Engineer: The site includes the target's very first residue, a methionine. What are we working with?

Analyst: That methionine begins the bacterial ribosome-associated translation inhibitor RaiA, and a nanobody meets it along with the adjoining strand and a helix. Every structure and binding verdict here comes from computation rather than measurement.

Engineer: The target sequence is: MKVTLTTRHFEPTQALKERIDKKLGRLDKFGRIDHLEIILELDGRIRKAELIAKLRHEVLTAKGEDHNIYNAFLIAYRKLEHQLRNYEERITSHHK

The starting nanobody, numbered sequentially rather than by an antibody scheme, is: EVQLVESGGGLVQAGGSLRLSCVASGISVSTSVMAWYRQPPGNERDWVATIYAGGATYADSVKGRFTVSRDNAKNTLYLQMNSLEPEDTATYYCWDAWSNIWGQGTLVTVSS

Co-folded model of the target and the binder:
């Protein structure tokens, strides 16, 4: 899985980096992601996260917003995780 | 002020092995999402491998032959390349995802 990260208008803390790094290992277990793009943004009082997963034939996108940047990431992460599970179910059932 | 410096490239015969090093400063390799890329002559930069806390993942073309690892004490990322083929000829770059900083590259030439 290729990974790109973009941070806008802030420097991520060491703790934030560690928490996100651990979550990436869980996404890689789906085994279908060619490229994961993570966009983290501090926009005034709003913290925004966007996750873009490029699969072989599909692009999955998830967004999250919160007053805390890790919570914004986690909102997007959970949405993406749901989409990845649904994708796996579709391709597994299709081959039965 | 992130800096990445690759080394260990050179000329090697097909079937041979090389280990590339990427010494990091301004970041800790233990908590970074880092990758190796390569640029074959006259071609675009291709992804080779990514390392994060949960392990490593590889491009299909190098899986089973290349291994990425890190030495936290030396703040260094490694790429062990075995069973080299002429198609592995490229400039190899290390990259840090958080800073989006590239190293200068190290050239690997694989002769038949």
């Amino acid at each position: 899985m290729k990974v790109t990260l973009t941070t806008r208008h802030f420097e991520p803390t060491q703790a934030l980096k560690e928490r996100i790094d651990k979550k990436l290992g869980r996404l890689d277990k789906f085994g279908r992601i060619d490229h994961l793009e993570i966009i983290l943004e501090l926009d005034g009082r709003i913290r925004k996260a966007e996750l873009i997963a490029k699969l072989r034939h599909e692009v999955l996108t998830a967004k999250g917003e919160d007053h805390n940047i890790y919570n914004a990431f986690l909102i997007a992460y959970r949405k993406l995780e749901h989409q990845l599970r649904n994708y796996e179910e579709r391709i597994t059932s299709h081959h039965k | 002020e992130v800096q990445l410096v690759e080394s260990g490239g050179g000329l090697v015969q097909a079937g041979g092995s090389l280990r590339l090093s990427c010494v990091a400063s301004g970041i800790s390799v233990s908590t970074s999402v880092m990758a190796w890329y390569r640029q074959p002559p006259g071609n675009e930069r291709d992804w080779v491998a990514t390392i994060y806390a949960g392990g490593a993942t590889y491009a299909d073309s190098v899986k089973g032959r290349f291994t990425v690892s890190r030495d936290n004490a030396k703040n260094t990322l490694y790429l062990q390349m075995n069973s080299l083929e002429p198609e592995d000829t490229a400039t190899y770059y290390c990259w840090d995802a958080w800073s989006n900083i590239w190293g200068q590259g190290t050239l690997v030439t694989v002769s038949s």

Each candidate is compared with the reference, the best design so far. Should leucine in place of the nanobody's Met34 go into affinity maturation?

Analyst: It's optional; predicted binding seems unaffected. Neither side chain at this CDR1 position makes steady contact with the target, which may explain the tie. Met34 stays.

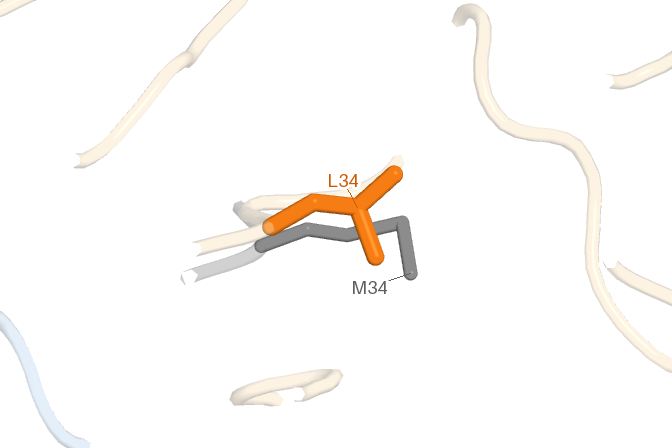
Leucine in place of Met34, with the old side chain gray and the new one orange; target residues, blue in these close-ups, are too distant to appear. Only one of the repeated predictions is pictured each time, with dashes for its possible hydrogen bonds; some don't hold up in repeat predictions, and the text doesn't count them.

Engineer: Do threonine in place of Ser28, asparagine in place of Tyr52 and alanine in place of Gly54 together leave binding intact?

Analyst: No, they impair predicted binding, and no reliable pose emerges. In the reference, CDR1's Ser28 has no steady contact and CDR2's Gly54 only grazes the target's Gly25. Tyr52, also in CDR2, lies against Gly25 and Asp28 of the target helix and hydrogen-bonds to Asp28. Losing its ring is a plausible cause, but the three replacements can't be separated.

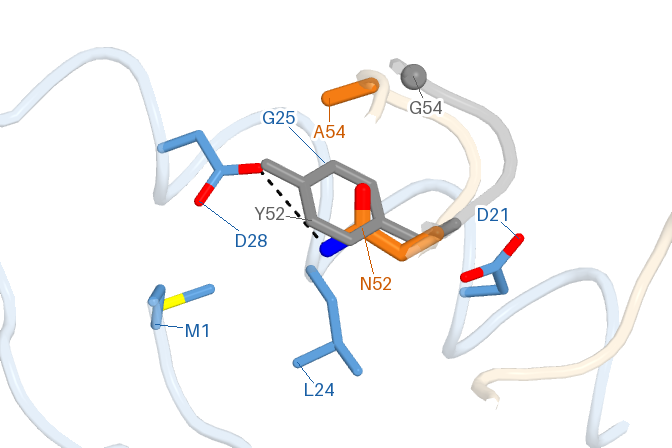
Asparagine in place of Tyr52 and alanine in place of Gly54, with target Met1, Asp21, Leu24, Gly25 and Asp28.

Engineer: Which direction does binding move with glutamate in place of Trp98?

Analyst: Downward, in the prediction, with no dependable pose. This CDR3 tryptophan nestles among the target's Leu5, Thr7, Pro12, Lys17, Ile20 and Leu40. A smaller, charged side chain is probably a poor match for that largely nonpolar pocket.

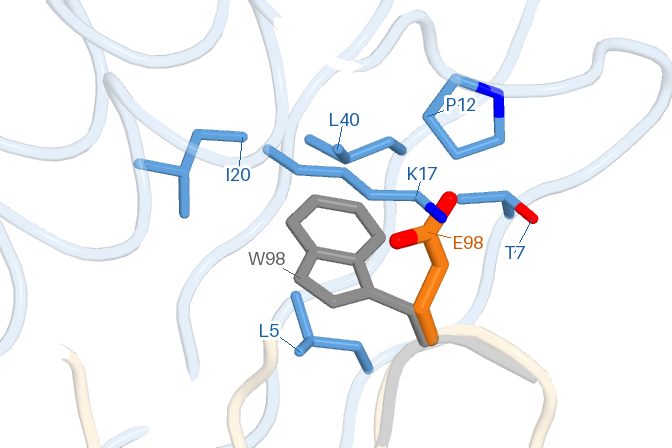
Glutamate in place of Trp98, laid onto the reference pose, with target Leu5, Thr7, Pro12, Lys17, Ile20 and Leu40.

Engineer: Does tryptophan in place of Tyr52 compromise binding relative to the reference?

Analyst: Yes, it is predicted to, and the pose becomes uncertain. Tryptophan is aromatic too, but bulkier and without the hydroxyl that can bond to the target's Asp28. Aromatic character alone apparently isn't enough.

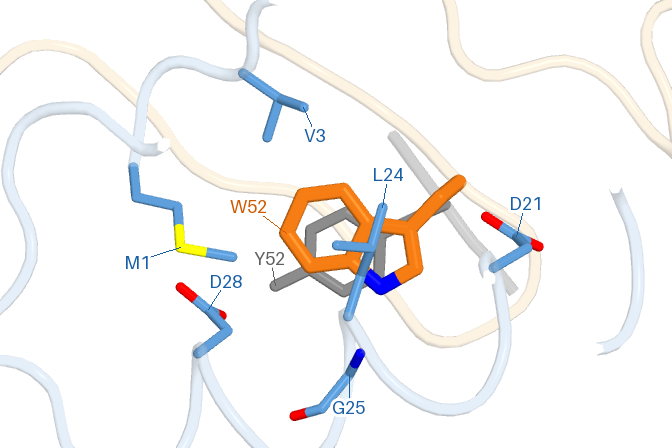
Tryptophan in place of Tyr52, with target Met1, Val3, Asp21, Leu24, Gly25 and Asp28.

Engineer: Does binding get worse or better with lysine in place of Thr50?

Analyst: Worse, most likely, and the model finds no convincing pose. Thr50 in CDR2 hydrogen-bonds to the backbone of the target's Met1. A long, positive lysine probably can't reproduce that short link, and may be unwelcome near the target's amino terminus and Lys2.

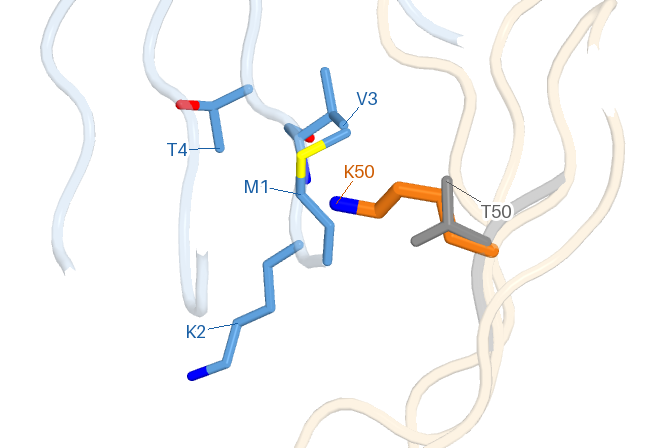
Lysine in place of Thr50, laid onto the reference pose, with target Met1, Lys2, Val3 and Thr4.

Engineer: Should serine in place of Thr57 go into affinity maturation?

Analyst: Yes; it seems to boost predicted binding greatly. Thr57 in CDR2 rests against the target's Met1 and hydrogen-bonds to its backbone. Serine gives up the packing, keeps that bond and adds another to the target's Asp28. Shedding the methyl group may let the hydroxyl settle between both partners. This candidate becomes the reference.

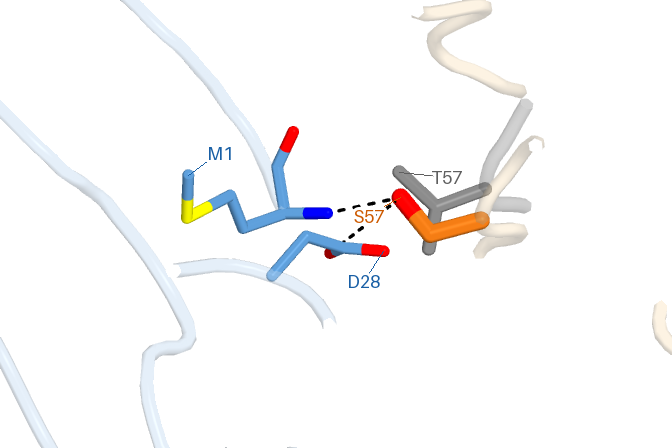
Serine in place of Thr57, with target Met1 and Asp28.

Engineer: Does arginine in place of Trp95 leave binding intact?

Analyst: Yes, and it improves it in the prediction. In the current reference, CDR3's Trp95 leans on the target's Val3, whereas arginine has no steady contact. Elsewhere, the nanobody's Val33 gains a backbone hydrogen bond to the target's Asp21 and packs against Leu24. The nanobody's Tyr37, Tyr52 and Trp98 lose packing with the target's Lys2, Val3 and Asp21, respectively. The benefit may come from a shift in seating, since arginine's own contacts don't explain it. The replacement is carried forward.

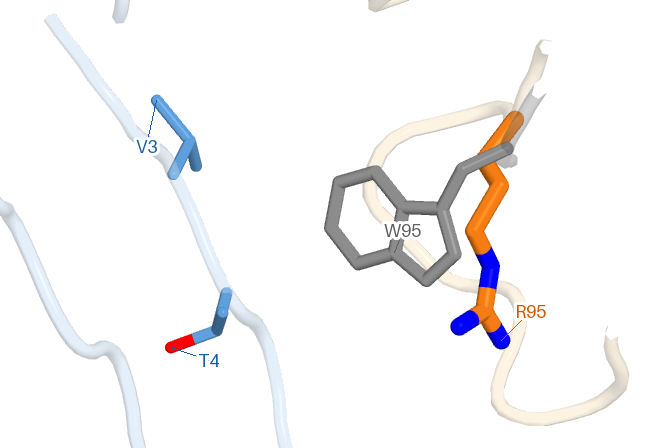
Arginine in place of Trp95, with target Val3 and Thr4.

Engineer: Which direction does binding move with serine in place of Ala53, glutamate in place of Gly54 and leucine in place of Ala97?

Analyst: Upward, by prediction. In CDR2, position 53 has no steady contact either way, while position 54 goes from none to brushing the target's Lys29. In CDR3, Ala97 hardly reaches Val3, Thr4 and Leu5 on the target strand, but leucine packs against all three. Fuller nonpolar contact is a reasonable explanation, though no replacement is tested alone. All three join the reference.

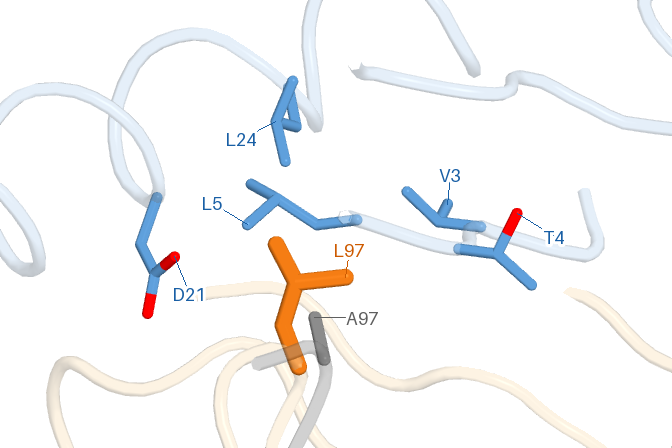
Leucine in place of Ala97, with target Val3, Thr4, Leu5, Asp21 and Leu24.

Engineer: Does lysine in place of Ser57 compromise binding relative to the reference?

Analyst: Yes, computed binding weakens. Lysine lies against the target's Asp28 and forms a salt bridge with it, but loses the hydrogen bond to the Met1 backbone that both serine and threonine make. The charge pair apparently can't make up for a short hydroxyl side chain.

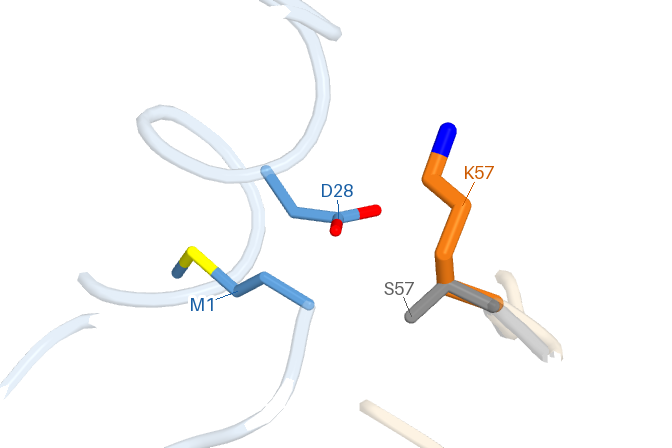
Lysine in place of Ser57, with target Met1 and Asp28.

Engineer: Does binding get worse or better with lysine in place of Tyr52?

Analyst: Much worse, the prediction says, with no trustworthy pose. In this reference, Tyr52 packs against the target's Met1, Leu24, Gly25 and Asp28, and hydrogen-bonds to Asp28 and the Met1 backbone. Lysine could complement the aspartate's charge, but a flexible chain probably can't replace the ring's broad surface.

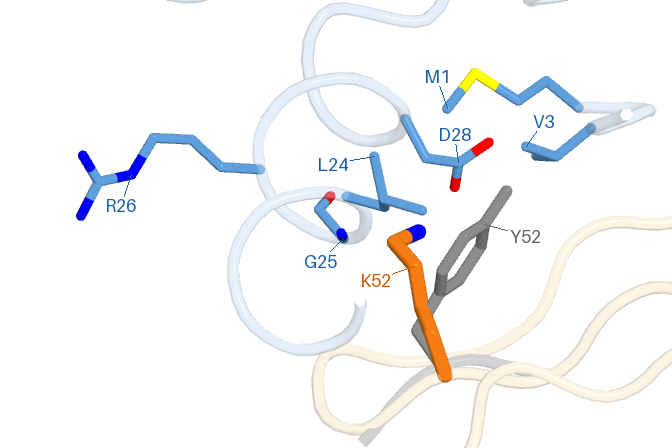
Lysine in place of Tyr52, laid onto the reference pose, with target Met1, Val3, Leu24, Gly25, Arg26 and Asp28.

Engineer: Should aspartate in place of Ala56 go into affinity maturation?

Analyst: It's optional; modelled binding is about the same. Both side chains at this CDR2 position only skim the target's Asp28. The nanobody's Tyr52 and Ser57 lose their hydrogen bonds to Asp28, so the contacts don't explain the tie, and those bonds may matter less than they appear to. Ala56 stays.

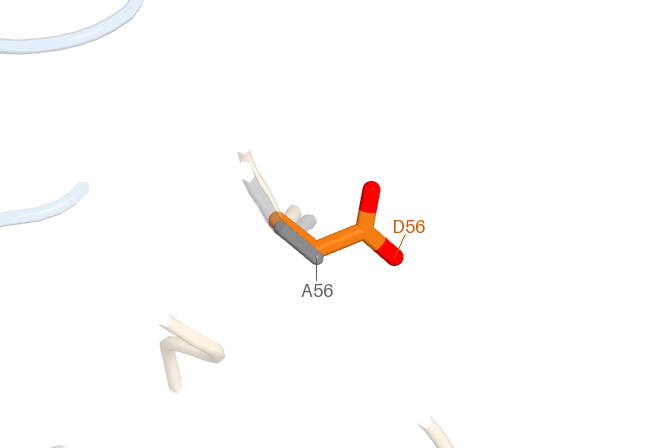
Aspartate in place of Ala56, with no target residue near enough to be drawn.

Engineer: Do asparagine in place of Tyr52, histidine in place of Ser57 and tyrosine in place of Trp98 together leave binding intact?

Analyst: No, they severely impair predicted binding, leaving no credible pose. In the reference, Tyr52 and Ser57 both bond to the target's Met1 and Asp28, while Trp98 fills its pocket and hydrogen-bonds to the target's Asp21. Both ends of the interface change, so no single replacement can be blamed.

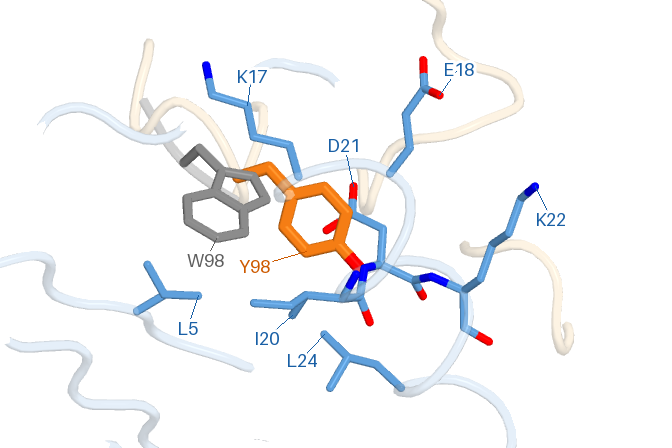
Tyrosine in place of Trp98, laid onto the reference pose, with target Leu5, Lys17, Glu18, Ile20, Asp21, Lys22 and Leu24.

Engineer: Which direction does binding move with tyrosine in place of Trp98 alone?

Analyst: Sharply downward in the prediction, again without a reliable pose. This replacement is therefore enough for a large loss. Tyrosine's single ring probably fills the pocket less well, and its hydroxyl points differently from the indole NH that can bond to the target's Asp21.

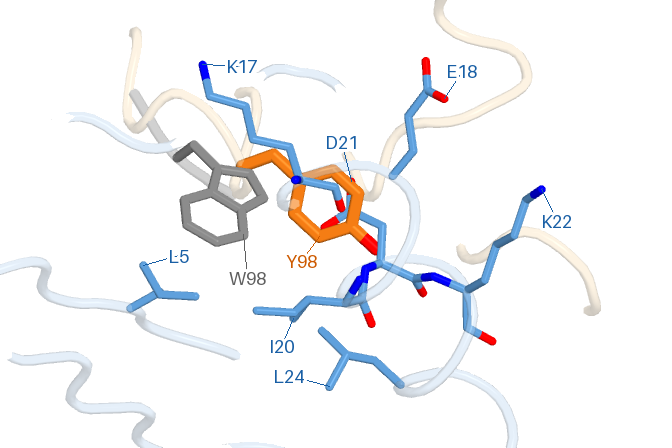
The lone replacement of Trp98 by tyrosine, laid onto the reference pose, with target Leu5, Lys17, Glu18, Ile20, Asp21, Lys22 and Leu24.

Engineer: Does histidine in place of Trp98 compromise binding relative to the reference?

Analyst: Yes, heavily, according to the model, which can't place the nanobody with confidence. Histidine offers a ring NH, but is smaller and more polar. A hydrogen-bond donor seems insufficient without nonpolar bulk against the target's Leu5, Ile20 and Leu40.

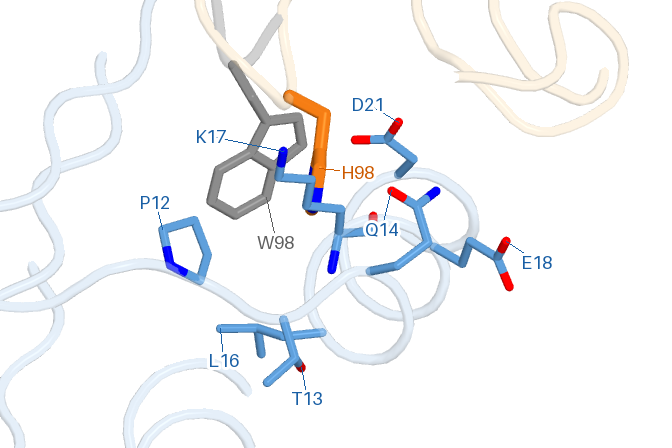
Histidine in place of Trp98, laid onto the reference pose, with target Pro12, Thr13, Gln14, Leu16, Lys17, Glu18 and Asp21.

Engineer: Does binding get worse or better with valine in place of Tyr52?

Analyst: Much worse, most likely, and the computed pose is unreliable. Valine is nonpolar but short and has no hydroxyl, so it probably can't span from the target's Met1 to the helix as tyrosine does.

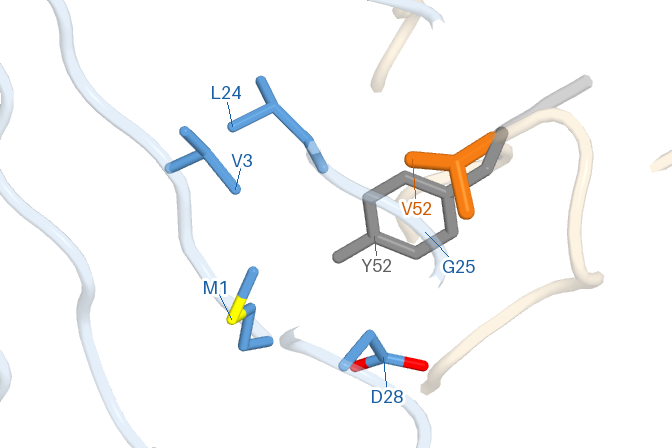
Valine in place of Tyr52, laid onto the reference pose, with target Met1, Val3, Leu24, Gly25 and Asp28.

Engineer: Should phenylalanine in place of Trp98 go into affinity maturation?

Analyst: No; it seems to undermine predicted binding, though less than tyrosine or histidine does. Phenylalanine keeps contact with the target's Leu5, Lys17 and Ile20, but loses Thr7, Pro12, Leu40 and the bond to Asp21. The nanobody's Thr31 and Ser53 gain hydrogen bonds to the target's Gln14 and Asp21, respectively. Meanwhile Val33 loses its Asp21 bond and Leu24 packing, and Tyr52 its Met1 bond. A nonpolar ring seems to suit the pocket, but this one fills only part of it.

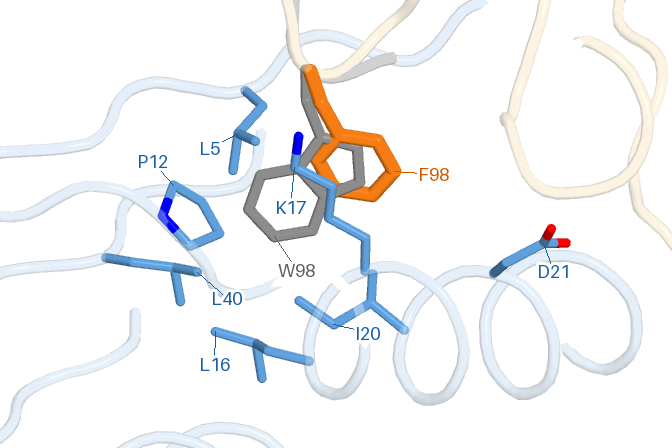
Phenylalanine in place of Trp98, with target Leu5, Pro12, Leu16, Lys17, Ile20, Asp21 and Leu40.

Engineer: Which design is best overall?

Analyst: The one carrying Ser53, Glu54, Ser57, Arg95 and Leu97. It is predicted to bind far better than the start, with a confidently modelled interface.

Its sequence is: EVQLVESGGGLVQAGGSLRLSCVASGISVSTSVMAWYRQPPGNERDWVATIYSEGASYADSVKGRFTVSRDNAKNTLYLQMNSLEPEDTATYYCRDLWSNIWGQGTLVTVSS

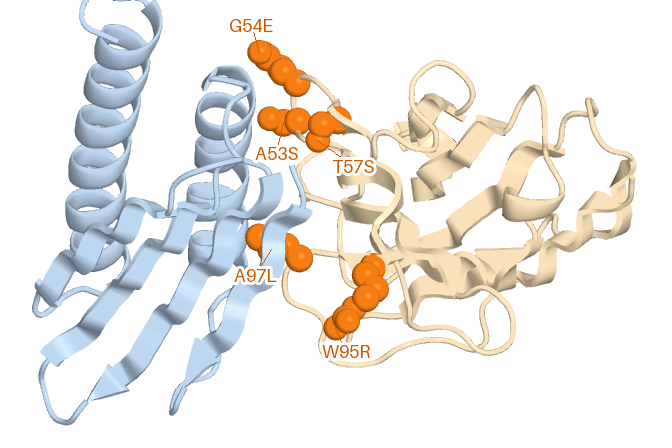
The whole final complex, with the target pale blue, the nanobody pale orange and side chains that differ from the start as orange spheres.

Engineer: What does this target want from a binder?

Analyst: The predictions favor two aromatic anchors on the nanobody: Trp98, filling the pocket around the target's Leu5, Ile20 and Leu40, and Tyr52, spanning from the target's Met1 to its helix. They favor small hydroxyl side chains at the Met1 backbone, with threonine at 50 and serine at 57.

Around these, the nanobody's Val33 meets the target's Asp21 and Leu24, and framework Trp47 covers Met1 and Lys2. Leucine at 97 fits the target strand, though its benefit appears only alongside Ser53 and Glu54. Arginine is preferred to tryptophan at 95, apparently indirectly.

The predictions argue against smaller or charged side chains at 98, against swapping Tyr52 even for tryptophan, and against lysine at 50, 52 or 57, even where it gains a salt bridge.